The nanobody in this study covered a patch on a metal-binding protein from Acetobacteraceae. The patch consisted of one face of a helix, a neighboring strand and several loops, and it mixed charged and polar side chains with hydrophobic ones.

The target had this sequence: MPASVTHSASPPTSPPAAAEGPVLHVCTTCRRGGPAMENPPGAQLLDRLQTVLDASPQPITLRPVACLAACDRGCTAAIAMPNRWTWLLGHLGPEKAEDLLAYAKLYAASAKGTVMPSRRPASLSDMILGRVPAAKQEPS

The starting nanobody had this sequence: QVQLVESGGGLVQPGRSLRLSCAASGYPIRYLAMAWYRQAPGKQRELVASIKTDGTANYADSVKGRFTISRDNGKNTVYLQMNSLKPEDTAVYYCNVEHTEYWGQGTQVTVSS

Folding the sequences together gives this model.
Amino acid sequence: MPASVTHSASPPTSPPAAAEGPVLHVCTTCRRGGPAMENPPGAQLLDRLQTVLDASPQPITLRPVACLAACDRGCTAAIAMPNRWTWLLGHLGPEKAEDLLAYAKLYAASAKGTVMPSRRPASLSDMILGRVPAAKQEPS
Amino acid sequence: QVQLVESGGGLVQPGRSLRLSCAASGYPIRYLAMAWYRQAPGKQRELVASIKTDGTANYADSVKGRFTISRDNGKNTVYLQMNSLKPEDTAVYYCNVEHTEYWGQGTQVTVSS
């Protein structure tokens, strides 16, 4: 079944109920190896991701972050979901936002969060910088 | 971490106006697309208006021509000017950074004679 999102009638007093899709951490300060600028490429990537999601909604939570410790390999992002590998992604830019969201769908559909290189969008062929195994989840 | 605090809600008669404010802290909103949502009792939360980083605004059909979203990046604040209020506009109004987990606590708007 498609994922659905239900918001309660009460004001949120804590983070919203767990999203059904991955969390995509986006480094917003990334300069992509370029000069300092007021609207850096990482912030542009976040803006483009928001725009694409407005036009083509999918289950995903964006999380702006100041640094992922890989700025020279930028723009950088990280994708995570419960019980799946977390991937550190680089060589991104605002022009790759649609392909990044397409990859995020494939990531979420994979039980372990692994996507064969041949199934990824071609523009993202060099994005993988590393991965970390899924954090242990407490039994419910 | 982005914190959002809404203000400006209240009880007003139909046909009157209110201006809501959403004060952000922890990150410059100039880099963020921002939105106002509302939720009436027993209904799902719905988008009211959004504003992109370049100032482009979008509105739900039910509020077009009556509501105006704006941003003041210097004050790190987003506004919703609500004119010609109707009883159907009664709801809790929430500020949100689009497609993120960052929401305000909400401000109640009640339009009643």

Residues are numbered sequentially along each chain, without an antibody numbering scheme. Every structure was predicted, and every verdict on binding was computed from those structures rather than measured. Each design carried one mutation and was compared with the template, the best design up to that point.

At the outset, the nanobody's CDR1 lay against target residues T28, E38, A43 and Q50, and its CDR2 reached D47 on the target's helix. CDR3 spanned the helix, around Q50 to D54, and the strand, from L62 to P64.

The first design changed T to N at position 53, in CDR2, and was predicted to be harmless, with no gain either. The threonine had packed against the target's D47 and hydrogen-bonded to it. The asparagine, in a shifted pose, only grazed target residues N39 and D47, which suggested that the original bond contributed little. The template stayed as it was.

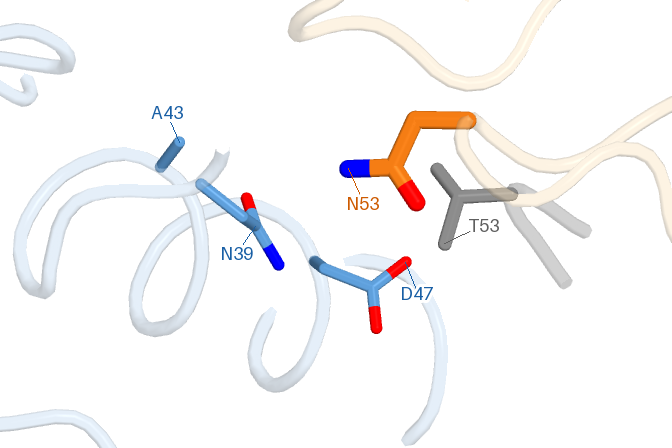
T to N at position 53 is shown near N39, A43 and D47, with the old side chain in gray, the new one in orange and target residues in blue. Each close-up shows one of several predicted models, with close polar atoms joined by dashes; the text counts only contacts that most of the models share.

In CDR3, H to T at position 99 was computed to be unfavorable. The histidine had packed against the target's Q50, L53 and L62, hydrogen-bonded to D54, and paired its backbone with that of L62. With threonine, no reliable pose emerged. A short, branched side chain probably could not bridge helix and strand as the ring had, and the histidine was kept.

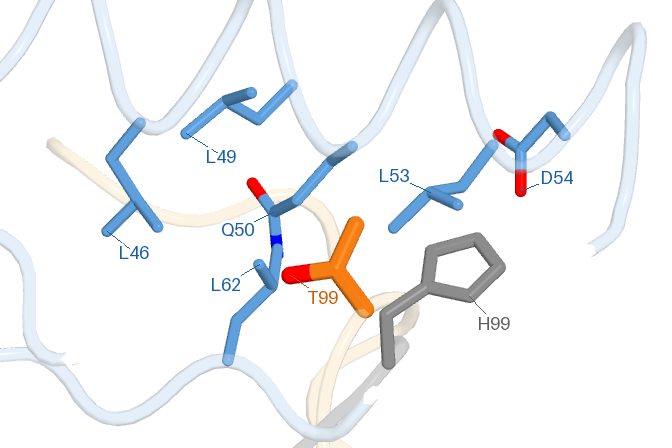
H to T at position 99 is laid onto the template's pose, near target residues Q50, L53, D54 and L62.

Next door, T to E at position 100 was predicted to be harmful. The threonine had rested on the target's L62, whereas the glutamate design could not be placed with confidence. A charged group may have been poorly suited to lying against a leucine, although without a pose this remained conjecture. The mutation was dropped.

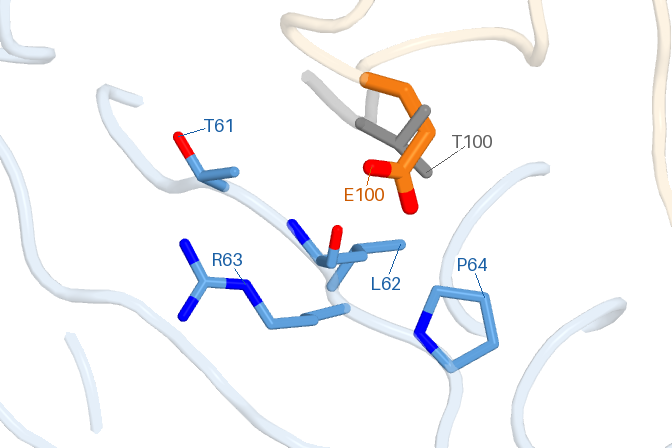
T to E at position 100 is laid onto the template's pose, beside target residues T61, L62, R63 and P64.

Changing E to K at position 98, also in CDR3, was computed to be highly favorable. The glutamate had placed its negative charge close to another, that of the target's D54. Lysine kept the backbone hydrogen bond to the target's Q50 and formed a salt bridge with D54. Turning a repulsion into an attraction was the likely source of the large gain, and this design became the template.

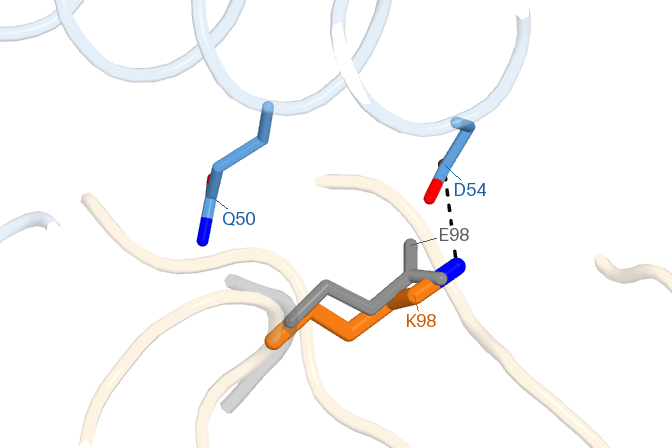
E to K at position 98 is shown with target residues Q50 and D54.

A to G at position 33, in CDR1, was predicted to be helpful. Alanine had packed on the target's Q50 and hydrogen-bonded to it through the backbone. Glycine retained the bond alone, the pose shifted, and the nanobody's K98 now packed on Q50. Removing the methyl group may have let the nanobody settle more comfortably against the helix. The glycine was carried forward.

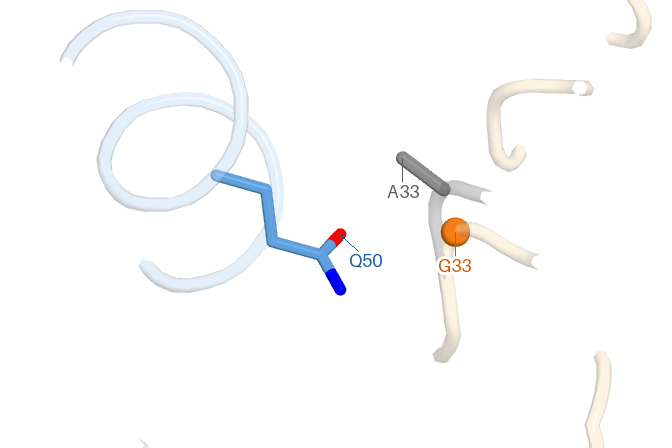
A to G at position 33 is shown beside the target's Q50.

On this template, T to N at position 53 was tried again and was computed to be favorable. By now the threonine made only glancing contact with the target's N39 and D47. Asparagine, with a further shift in pose, hydrogen-bonded to N39, presumably helped by the longer reach of its amide. The value of a mutation thus depended on its background, and this time it joined the template.

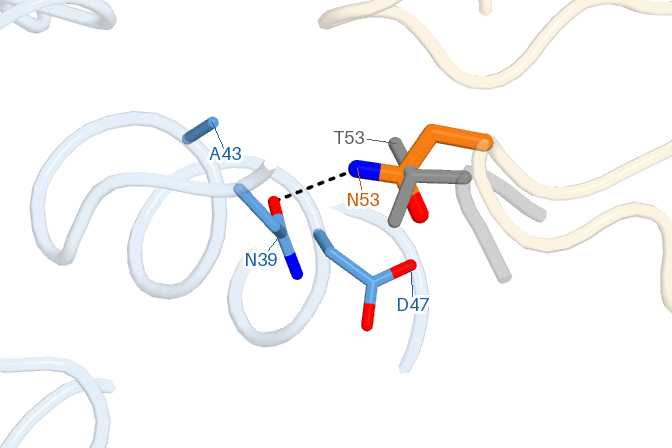
T to N at position 53 is shown among target residues N39, A43 and D47.

The design with L to S at position 32, in CDR1, was computed to be strongly unfavorable. Leucine had packed on the target's P64, while serine touched the target's L46 in an altered pose. The nanobody's Y27 lost its hydrogen bonds to the target's T28 and the V65 backbone, along with its packing on V65. New packing by nanobody residues N53 and T100 did not compensate. The leucine, which was retained, seemed to hold CDR1 in place as well as supplying a hydrophobic contact.

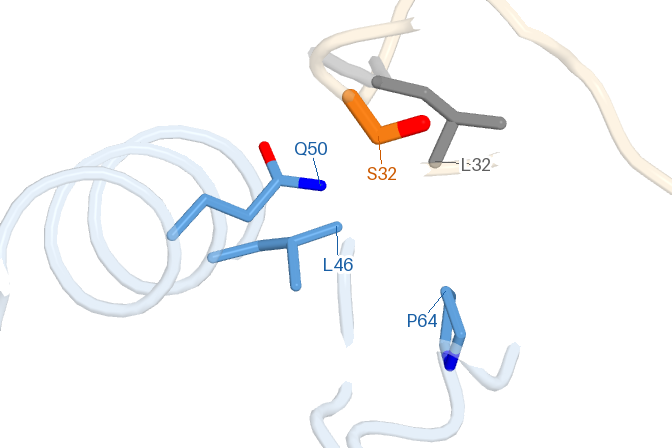
L to S at position 32 is shown with target residues L46, Q50 and P64.

G to S at position 33 was predicted to be very harmful. Serine preserved the backbone bond to the target's Q50 and added packing against it. Elsewhere, the nanobody's N53 gained contact with the target's D47, and its Y27 lost contact with A66. These modest changes hardly explained so large a drop, but even a small side chain may have crowded the helix. Glycine remained.

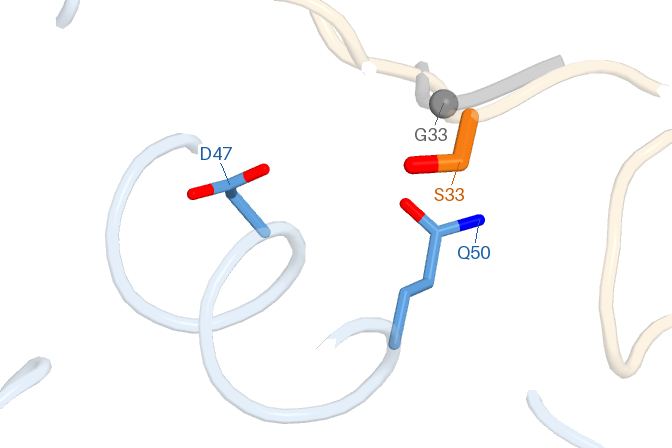
G to S at position 33 is shown near target residues D47 and Q50.

Replacing K with F at position 98 was computed to be markedly unfavorable. Phenylalanine kept the backbone bond and packing at the target's Q50, but merely lay against D54 where lysine had formed a salt bridge. The pose moved, and the nanobody's H99 lost its own hydrogen bond to D54. The ring had apparently covered a carboxylate while depriving it of polar partners, a cost that new packing elsewhere did not offset. The template kept lysine.

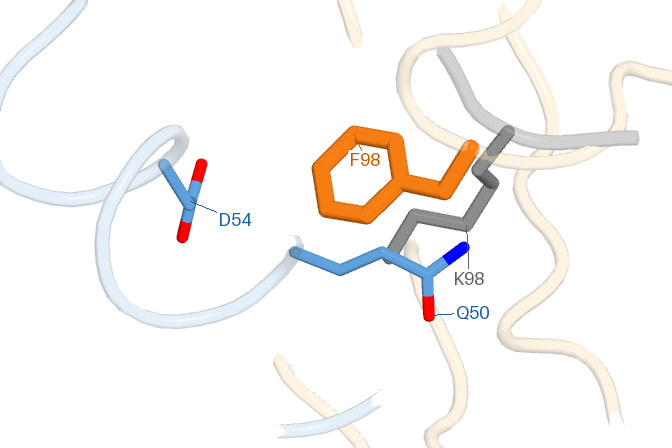
K to F at position 98 is shown against target residues Q50 and D54.

In CDR2, the mutation K to R at position 52 was predicted to be helpful. Lysine had hydrogen-bonded to the target's T51, whereas arginine formed a salt bridge with D47, a turn away along the helix. Both residues are positive, so the gain probably came from the reach and shape of the guanidinium group, which pairs well with a carboxylate. This design became the new template.

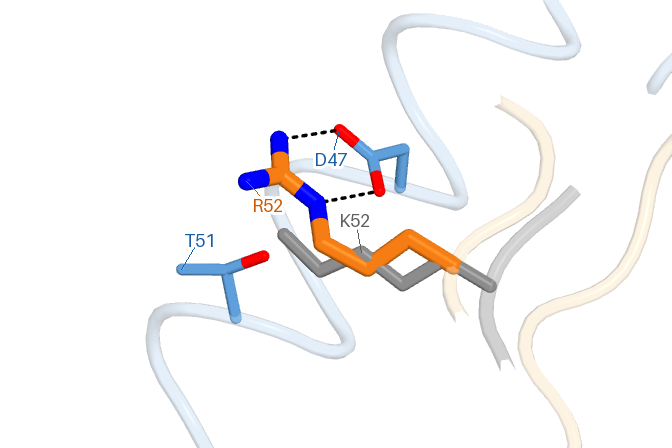
K to R at position 52 is shown with target residues D47 and T51.

N to Y at position 53 was computed to be neutral. In the current template, the asparagine only brushed the target's N39, A43 and D47. Tyrosine packed against all of these and against Q44 too. The site evidently had room for a ring, but covering this largely polar surface brought no clear benefit, and asparagine stayed.

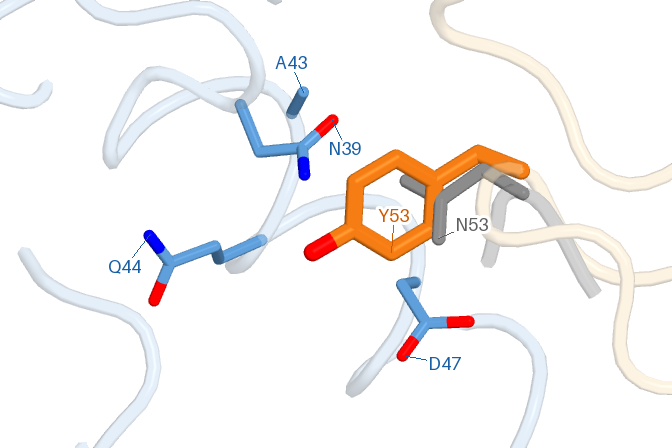
N to Y at position 53 is shown among target residues N39, A43, Q44 and D47.

Shortening K to A at position 98 was predicted to be harmful. The backbone bond to the target's Q50 survived, but the salt bridge to D54 disappeared and the pose shifted. Since alanine brought neither a negative charge nor a bulky ring, the result suggested that lysine's attraction to D54 was valuable in itself. The mutation was discarded.

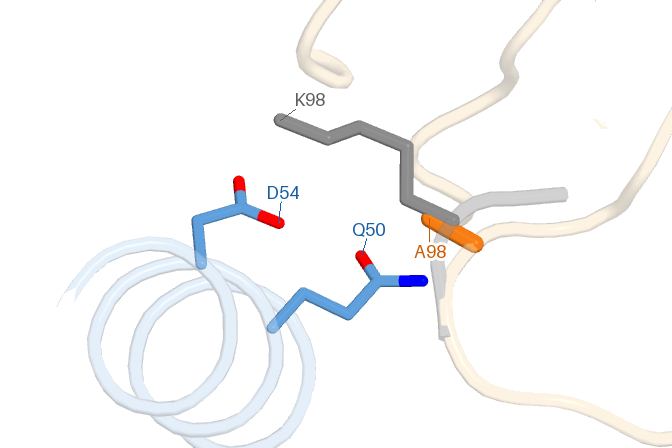
K to A at position 98 is shown near target residues Q50 and D54.

At the end of CDR3, Y to W at position 102 was predicted to make little difference. Tyrosine had only skimmed the target's R63 and P64. Tryptophan packed on P64, as the nanobody's T100 now also did. The added contact may have been too peripheral to matter, and the template was unchanged.

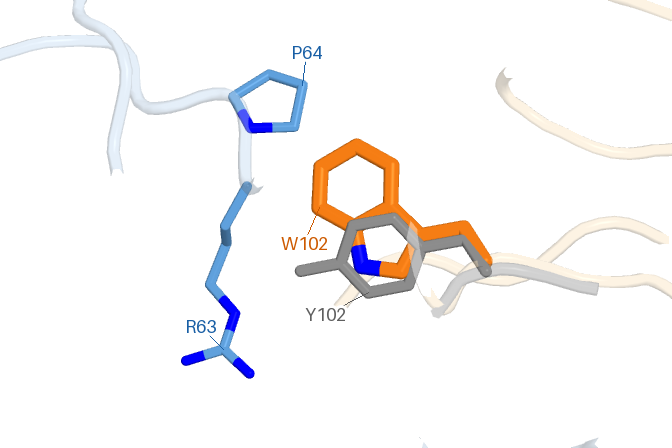
Y to W at position 102 is shown beside target residues R63 and P64.

The reversion of G to A at position 33 was computed to be strongly unfavorable. The backbone bond to the target's Q50 persisted, and the nanobody's H99 gained a bond to the Q50 backbone, while its Y31 lost packing on the target's T29. The contacts gave no clear account of the size of the loss, though it agreed with the idea that this position had little room for a side chain. Glycine was kept.

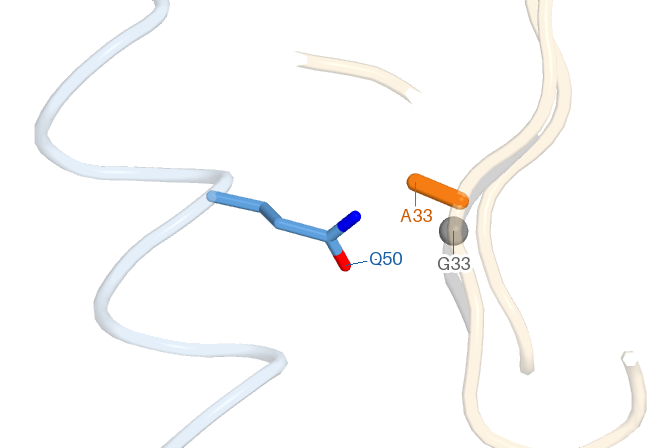
G to A at position 33 is shown next to the target's Q50.

H to P at position 99 was predicted to be severely harmful, and no dependable pose was found. Proline could not reproduce histidine's packing across the target's Q50, L53 and L62 or its side-chain bonding to D54. It also lacks a backbone NH and restricts the chain, which may have disrupted the pairing with L62. As with threonine, the interface appeared to depend on the histidine, which stayed.

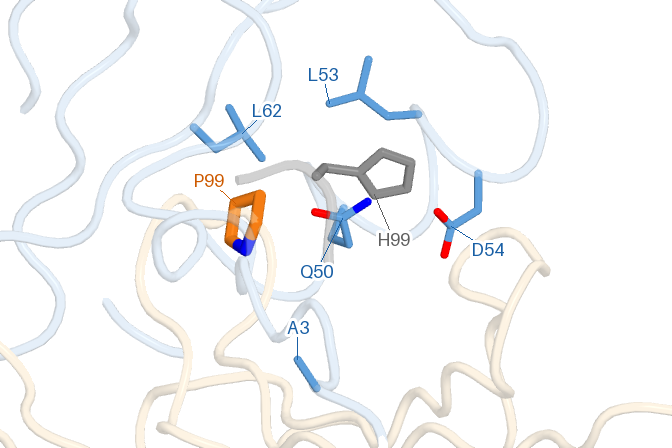
H to P at position 99 is laid onto the template's pose, near target residues Q50, L53, D54 and L62.

In CDR1, Y to M at position 27 was predicted to be harmless, though no improvement. Tyrosine had packed on the target's P64, V65 and A66 and hydrogen-bonded to T28 and the V65 backbone. Methionine kept only the packing on P64 and V65, while the nanobody's T100 gained contact with P64. Hydrophobic contact therefore seemed sufficient here. The template retained tyrosine.

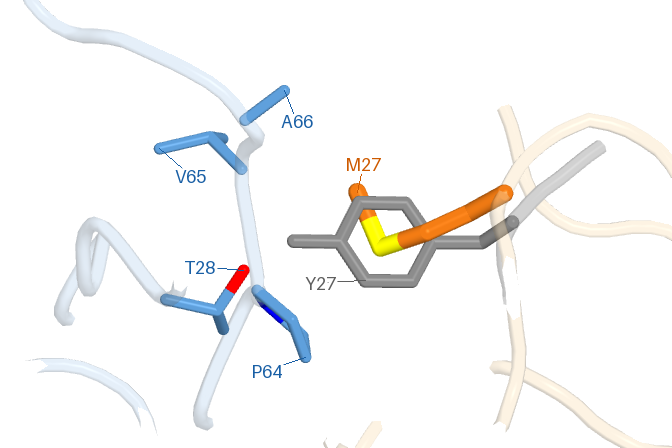
Y to M at position 27 is shown with target residues T28, P64, V65 and A66.

Introducing G to P at position 33 was computed to be highly unfavorable. Proline packed on the target's L46, D47 and Q50 but lost the backbone hydrogen bond to Q50, as expected of a residue without an amide hydrogen. Added bulk and the missing bond probably both counted against it, and it was not adopted.

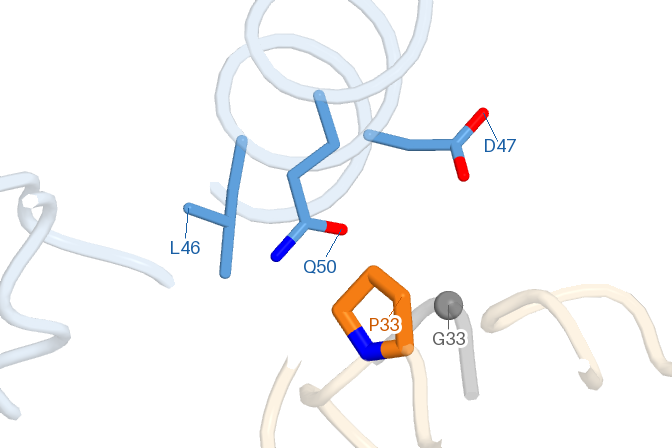
G to P at position 33 is shown against target residues L46, D47 and Q50.

Y to F at position 31, in CDR1, was computed to be neutral. Despite a shift in pose, phenylalanine packed on the same target residues as tyrosine: T28, T29, P40 and A43. The ring appeared to do the work, with the hydroxyl dispensable, and the template was left alone.

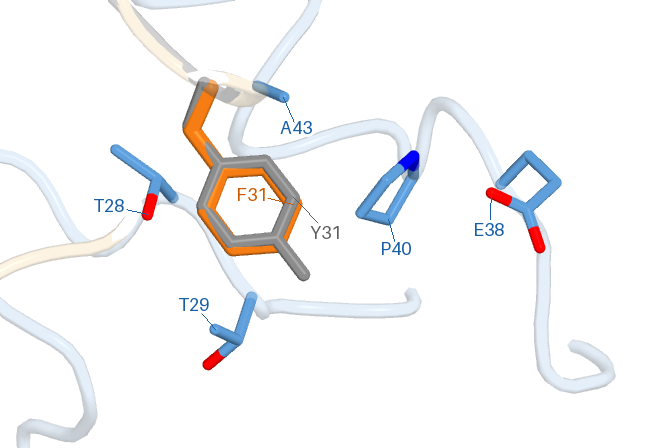
Y to F at position 31 is shown among target residues T28, T29, P40 and A43.

The best design overall combined A to G at position 33, K to R at position 52, T to N at position 53 and E to K at position 98. It was predicted to bind far better than the starting nanobody, through a confidently modelled interface.

Its sequence was: QVQLVESGGGLVQPGRSLRLSCAASGYPIRYLGMAWYRQAPGKQRELVASIRNDGTANYADSVKGRFTISRDNGKNTVYLQMNSLKPEDTAVYYCNVKHTEYWGQGTQVTVSS

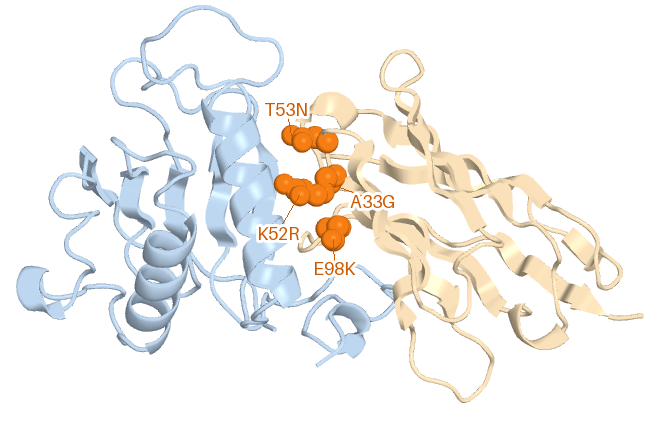
The final complex is shown with the target in pale blue, the nanobody in pale orange and the side chains that differ from the start as orange spheres.

Taken together, the predictions favored a binder that met the acidic face of the target's helix with positive charge: K98 for the target's D54 and R52 for its D47. Between those acids, they favored glycine at binder position 33, with its backbone bonded to the target's Q50. The binder's H99 joined helix to strand, with T100 on the target's L62, while E101, never varied, paired with the target's R63. In CDR1, the models favored leucine at position 32 against the target's P64, and accepted either aromatic ring tried at 31 and either tyrosine or methionine at 27. Binder positions 53 and 102 tolerated larger rings without benefit.

The predictions disfavored an acidic or uncharged residue at binder position 98, every side chain tried at 33, threonine or proline at 99, glutamate at 100 and serine at 32. Additional packing alone earned little on this surface, where the computed gains came mainly with matched charges and room for a close fit to the helix.